Substitutions in a nanobody designed against a PatA-like N-terminal domain

Target, from an Actinomycetota PatA-like N-terminal domain-containing protein: MAVNGRLDCFALGDVLQVLSLRRASGIVRISGDCAQGEIHLEAGAPVRAGTEGGQAGEDAFFLLLRNSSGEFTFHSQDDLSTTTEATEEAGTPMPRGTEITRRLDALLLQAAHMQTSAST

Starting nanobody, numbered sequentially like the target: QVQLQESGGGLVQAGGSLRLSCVASGRTFFSDVMVWFRQAPGKERKFVAAIDYSNTEYAESVKGRFTISRDNAKNTVHLQMNSLKPEDTAVYYCHSENYFTGANYWGKGTQVTVSS

Predicted complex (target, then binder):
Amino acid sequence: MAVNGRLDCFALGDVLQVLSLRRASGIVRISGDCAQGEIHLEAGAPVRAGTEGGQAGEDAFFLLLRNSSGEFTFHSQDDLSTTTEATEEAGTPMPRGTEITRRLDALLLQAAHMQTSAST
Amino acid sequence: QVQLQESGGGLVQAGGSLRLSCVASGRTFFSDVMVWFRQAPGKERKFVAAIDYSNTEYAESVKGRFTISRDNAKNTVHLQMNSLKPEDTAVYYCHSENYFTGANYWGKGTQVTVSS
């Protein structure tokens, strides 16, 4: 299931809140005026984020929220898993720091404070 | 056609340096975990280094000597190998994996030989 729209019509924070209410799992792809990247959701919670510029985790999440125009697309986990072949890596350590562990409401509250500070 | 192509391998004396490159084609890989593995003759393929966005991990045996980096504009991952030792001799493979979908690809490998 895919949901698409424009960030000039829907703030990314509002999109994430709707996806959280529905406990959606998947990837939000963002192509915006400030940053391009993705936010990964599991059961409505953000769990990972990154940008094309290489930022990761909460830093990427906040950068992506600064977009005021551009596009977003949500791809549900079921849609994405149909393109996968077997993962054969075993014992590969994954880099840390791309994960998000705080609740969405806490992250959005912080983002709102950051926007207020930047505006002044 | 998704392809990963390694380059930059060769013969080098112990203590020397090499820079490996892996160029991806067929799609962009900025959101993939990019990994270098190596396989010495008669041994299992072993992890060397990984990069996910800008965050890195290294095998203990290469920490401080090897540096993984990526250039998303060129769809390229590099492995800078310094202070090379004979035990670093192996075929080095580039590997990509999408964390969420599990899609993955392997390069054909590039030989690195470190002479004593």

Nothing was measured; all structures and effects on binding came from computational prediction.

For the N104S mutant, in CDR3, predicted binding was about the same as for the starting design. Neither could be placed reliably on the target, so there were no contacts to compare. The starting design remained the template.

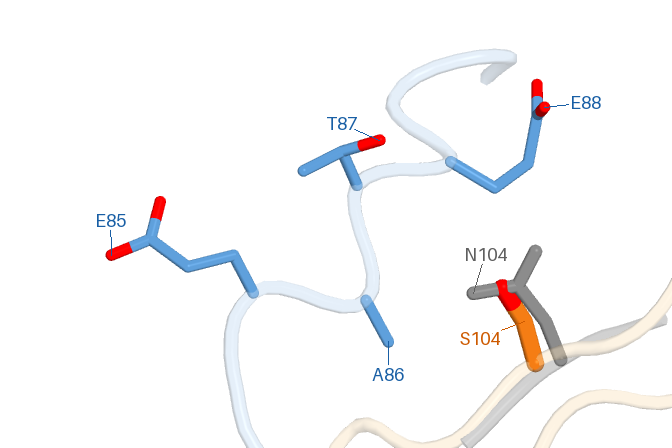
N104S near target E85 to E88, with the old side chain gray, the new one orange and target residues blue. Here and below, any dashes link polar atoms that lie close in one sampled model; only those that persist from model to model count as bonds in the text.

Swapping in E97F, also in CDR3, left the nanobody a stronger predicted binder. It now had a defined binding mode, although F97 itself made no consistent contact with the target, so the contacts did not explain the gain. This became the template.

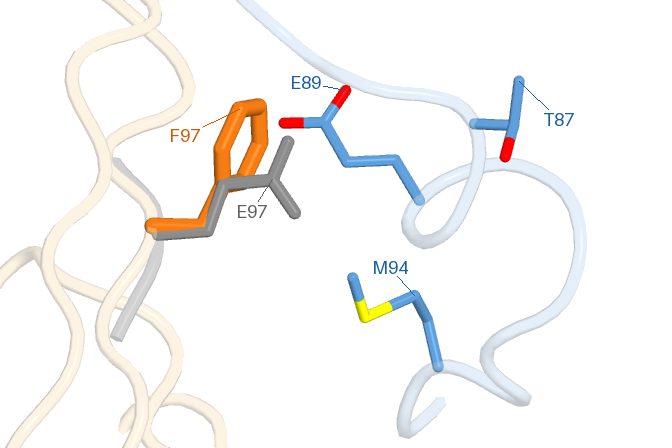
E97F near target T87, E89 and M94.

The effect of Y53D with N55T, in CDR2, was predicted to be severely detrimental. Y53 had hydrogen-bonded to target E38 and lain against A49, G50, G54, A56 and T98, while N55 had bonded to the target R96 backbone. The mutant had no reliable placement. A short carboxylate probably could not replace the ring, and might have been repelled by E38.

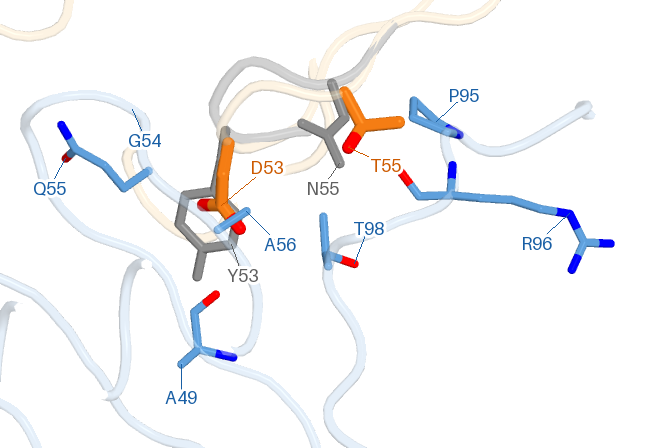
Y53D and N55T overlaid on the template pose, near target A49, G54, R96 and T98.

Taken as a pair, Y53S and N55T appeared to disfavor predicted binding strongly, and the binding mode again became uncertain. Serine is neutral, so charge alone could not account for both results. The missing ring was a plausible common cause, but so was the shared N55T.

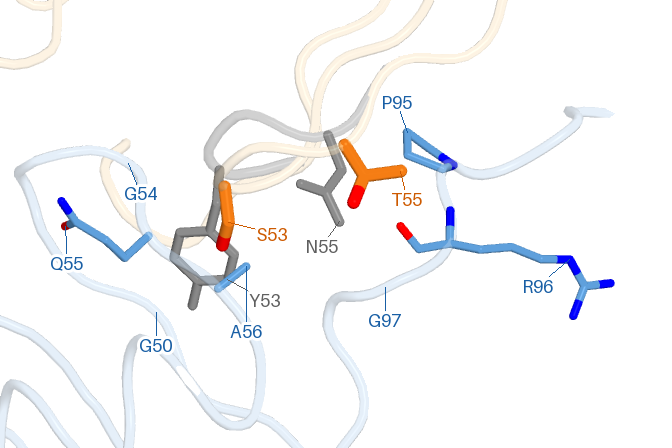
Y53S and N55T overlaid on the template pose, near target G50, G54 and R96.

Where S54Y and E57I were made in CDR2, predicted affinity fell sharply and no dependable pose remained. Binder S54 had hydrogen-bonded to the backbone of target G54, and binder E57 had rested on target P93 and P95. A ring may have crowded that close backbone approach.

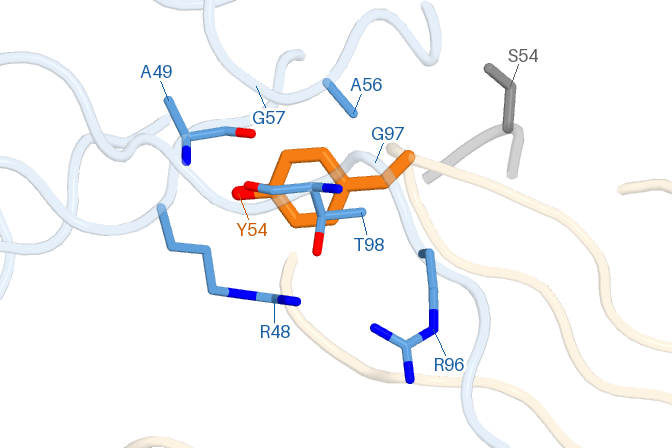
S54Y overlaid on the template pose, near target A49, A56 and R96.

Here Y99M, in CDR3, lowered predicted binding. The tyrosine had lain against target R48, whereas methionine met M94 instead, and binder T101 picked up target L80. An aromatic ring likely suited the arginine better than a flexible thioether did.

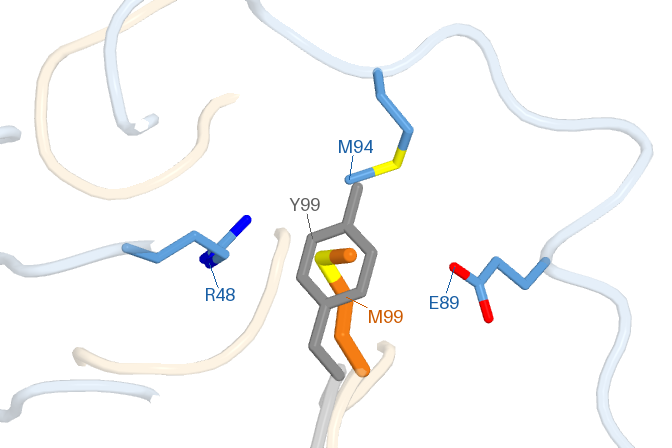
Y99M near target R48, E89 and M94.

For the mutant with S54F in CDR2 and F100H in CDR3, predicted binding was much worse, with no trustworthy placement. F100 had covered target G26, I27, Q77 and L80, a partly hydrophobic patch that a smaller, polar histidine might fill poorly. Position 54 had also received another ring, so either change could have been responsible.

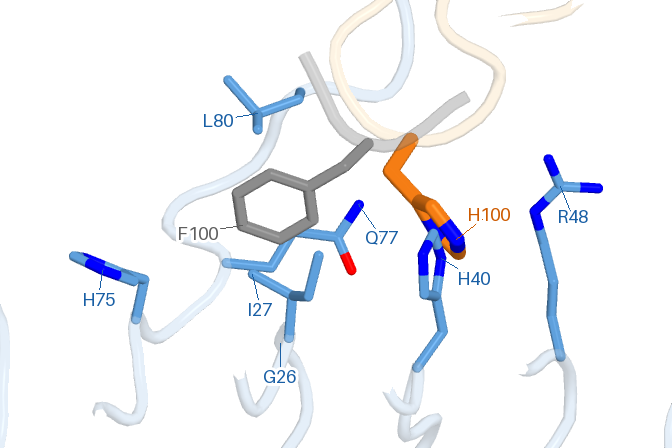
F100H overlaid on the template pose, near target G26, I27, Q77 and L80.

Swapping in S54R and N104Q left the nanobody a weaker predicted binder, again without a settled pose. N104 had made no lasting target contact, which pointed tentatively to the long arginine replacing the serine beside target G54.

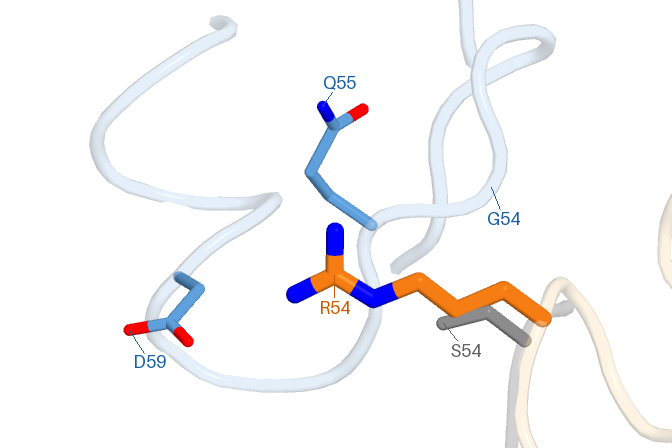
S54R near target G54, Q55 and D59.

The effect of S54G with N55A on predicted binding was favorable. The glycine only grazed target G54, Q55 and A56, and the alanine met target G97 in place of the asparagine's contacts with R96 and T98. Binder Y53 also left target A56. Since hydrogen bonds were lost, the gain may have come from an easier fit of the trimmed CDR2 turn, consistent with the losses in mutants carrying large residues at 54. Both substitutions entered the template.

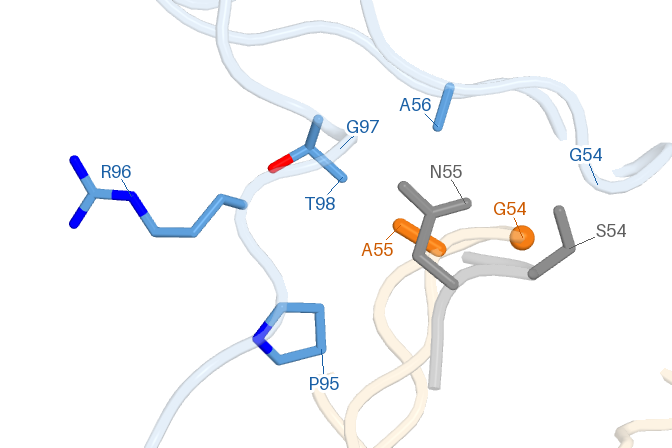
S54G and N55A near target G54, A56, R96 and G97.

Taken together, F97L and Y99I in CDR3 appeared to disfavor binding in the model. F97, which in this template leaned on target E88, gave way to a leucine that only brushed M94. I99 still reached target R48, so that contact alone was apparently insufficient. The loss of either ring could have mattered.

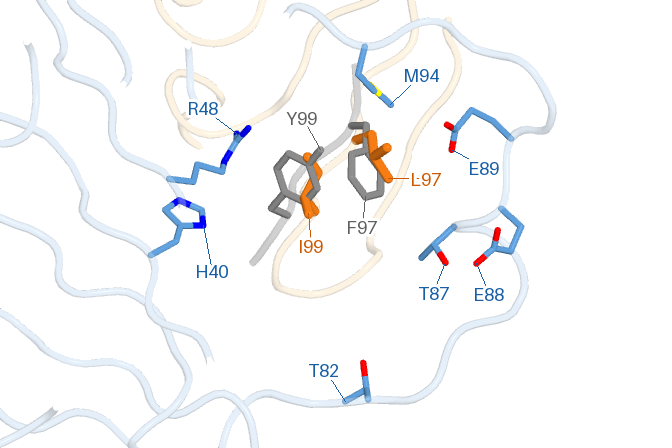
F97L and Y99I near target R48, E88 and M94.

Where D52E in CDR2 and N98S in CDR3 were made, predicted affinity climbed steeply. Binder E52 kept the aspartate's salt bridge to target R48 and its contacts with P95 and T98, though not the hydrogen bond to T98. Neither residue at binder position 98 engaged the target consistently. Elsewhere, binder S31 gained a hydrogen bond to target R29, Y99 reached target H40 and F100 reached target H75, while F97 left target E88. The longer acid may have let the loops reseat, although its share was not isolated. The pair was carried forward.

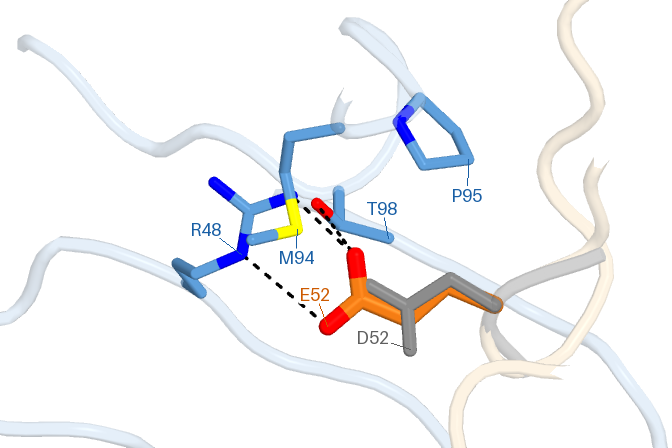
D52E near target R48, M94, P95 and T98.

Here F30Y with S31I, in CDR1, lowered predicted binding greatly and left the pose undefined. F30 had sat against target G37, E38, T51 and E52, where an added hydroxyl may not have fitted. Isoleucine also lacked the hydroxyl that S31 had offered target R29.

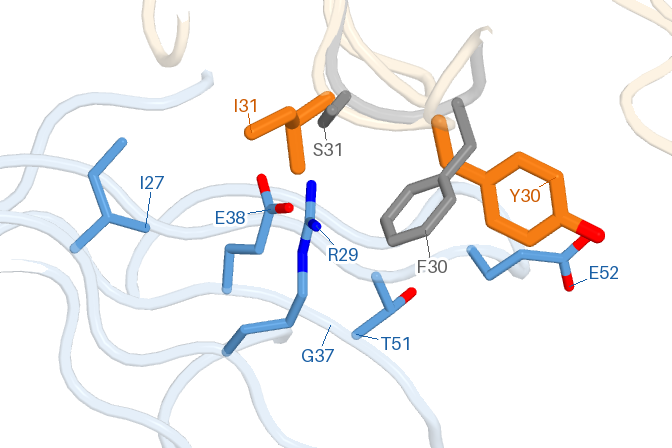
F30Y and S31I overlaid on the template pose, near target R29, G37, E38 and T51.

For the A50F and Y53Q mutant, in CDR2, predicted binding was far worse and the placement unreliable. Binder A50 had just reached target P93 and P95, perhaps leaving too little room for a ring. Y53 had hydrogen-bonded to target E38 and H40 while lying over A49 and G50. Glutamine can form such bonds but offers no comparable flat surface.

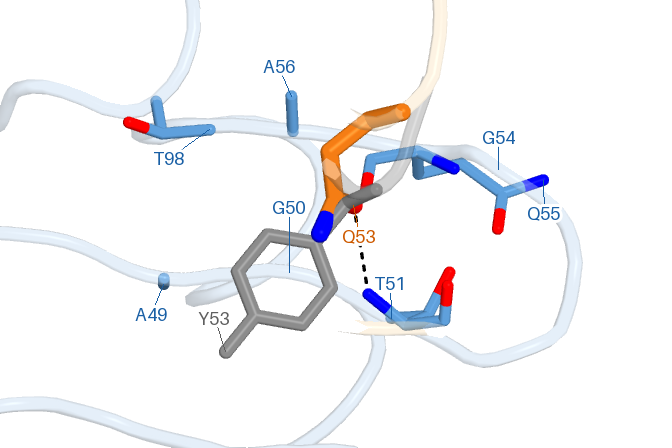
Y53Q near target A49, G50 and T51.

Swapping in E52Q in CDR2 and T101Y in CDR3 left a much weaker predicted binder. Q52 hydrogen-bonded to target T98 but lost the R48 salt bridge and the P95 contact. Y101 only skimmed target R29, L80 and S81, much as the threonine had skimmed T83. Binder Y99 gained contact with target R48, but S31, N72 and F100 lost their links to target R29, E52 and E38, respectively. The missing charge was the likeliest cause, though the larger residue at 101 may have contributed.

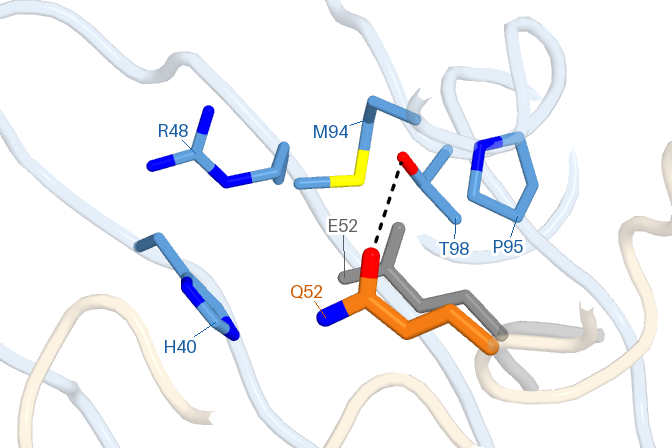
E52Q near target R48, P95 and T98.

The effect of F100Y with A103G, in CDR3, was predicted to be favorable. Y100 kept the ring's contacts with target I27, R29, E38, H75 and L80 and added a hydrogen bond to E38. Neighboring Y99 gained contact with target I27, a hydrogen bond to R48 and a backbone pairing with S81. Position 103 had no persistent contact before or after, so the new hydroxyl was the more direct explanation, though glycine may have eased the loop. This became the template.

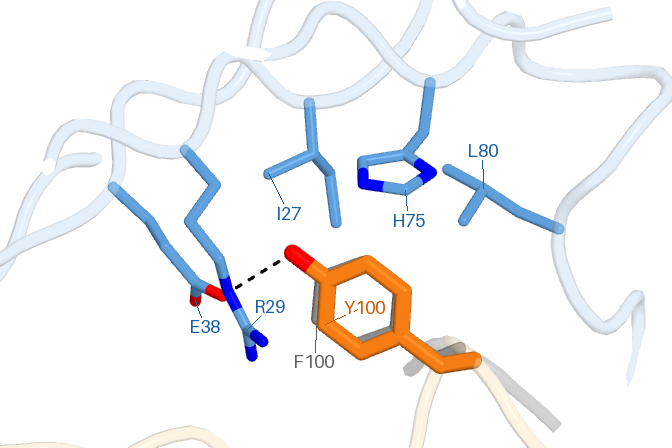
F100Y near target I27, R29, E38, H75 and L80.

Taken as a pair, H95F and S98H in CDR3 appeared to disfavor predicted binding. F95 lost the histidine's faint contact with target A90, and H98 touched target R29 and T83 only lightly. Binder F97 gained target T87 and M94, but the S31 bond to target R29, the Y99 pairing with target S81 and the packing of Y100 on target E38 disappeared. The larger side chains may have shifted the loop.

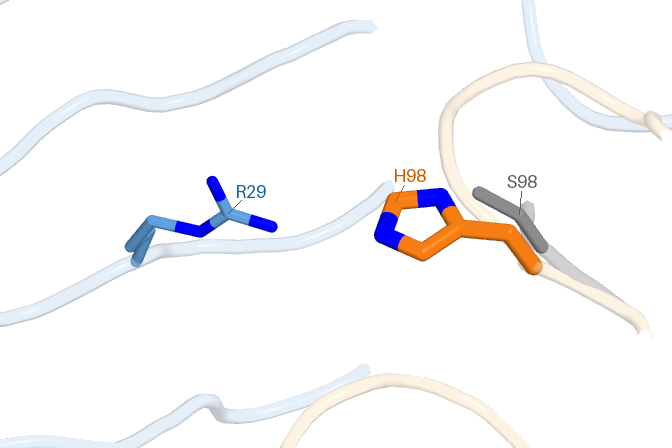
S98H near target R29.

Where Y100A was made, predicted affinity slipped. Alanine scarcely reached target I27, R29 and L80, and lost E38 and H75. Binder S31, Y53 and Y99 also lost interactions with target R29, E38 and R48, respectively, suggesting that the ring had steadied the surrounding interface.

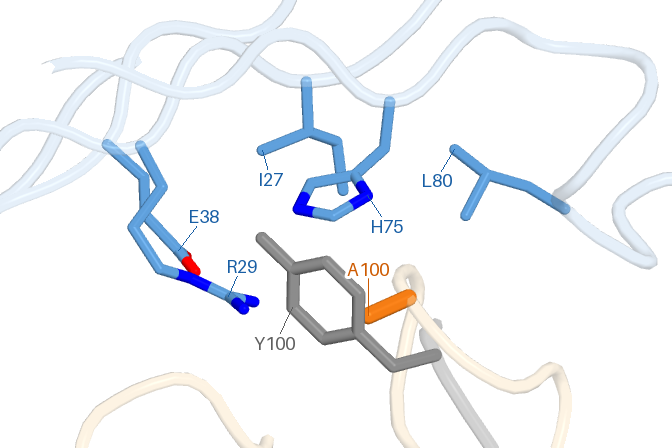
Y100A near target I27, R29, E38, H75 and L80.

The best design carried D52E, S54G, N55A, E97F, N98S, F100Y and A103G. It had a confidently modelled interface and was predicted to bind far better than the start.

Final nanobody: QVQLQESGGGLVQAGGSLRLSCVASGRTFFSDVMVWFRQAPGKERKFVAAIEYGATEYAESVKGRFTISRDNAKNTVHLQMNSLKPEDTAVYYCHSFSYYTGGNYWGKGTQVTVSS

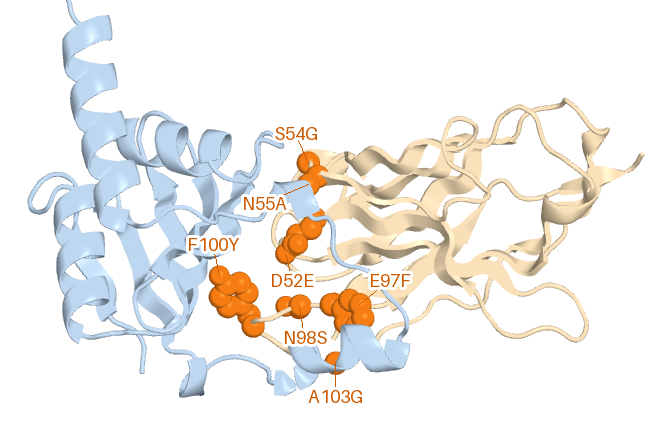
The final complex, with the target pale blue, the binder pale orange and side chains that differ from the start as orange spheres.

The predictions favored aromatic side chains with polar tips against the target's strands: binder Y100 over target I27, R29, E38, H75 and L80, Y99 by target I27, H40 and R48, and Y53 over target A49 and G50, bonded to E38 and H40. They also favored an acid at binder position 52, best as glutamate, paired with target R48, and phenylalanine over glutamate at 97. Small residues suited binder positions 54 and 55, and in the final model the binder's glycine paired with the backbone of target G54. In CDR1, F30 lay by target G37 and E38, and S31 bonded to target R29. Binder V33, V35, F37, F47, A50 and E57 covered the target stretch from A90 to P95.

The predictions disfavored removing the binder's rings at 53, 99 or 100, neutralizing 52, and adding bulk at 30, 31, 50, 54 or 98. Only the losses at 99 and 100 were shown by single substitutions; the rest were inferred from pairs.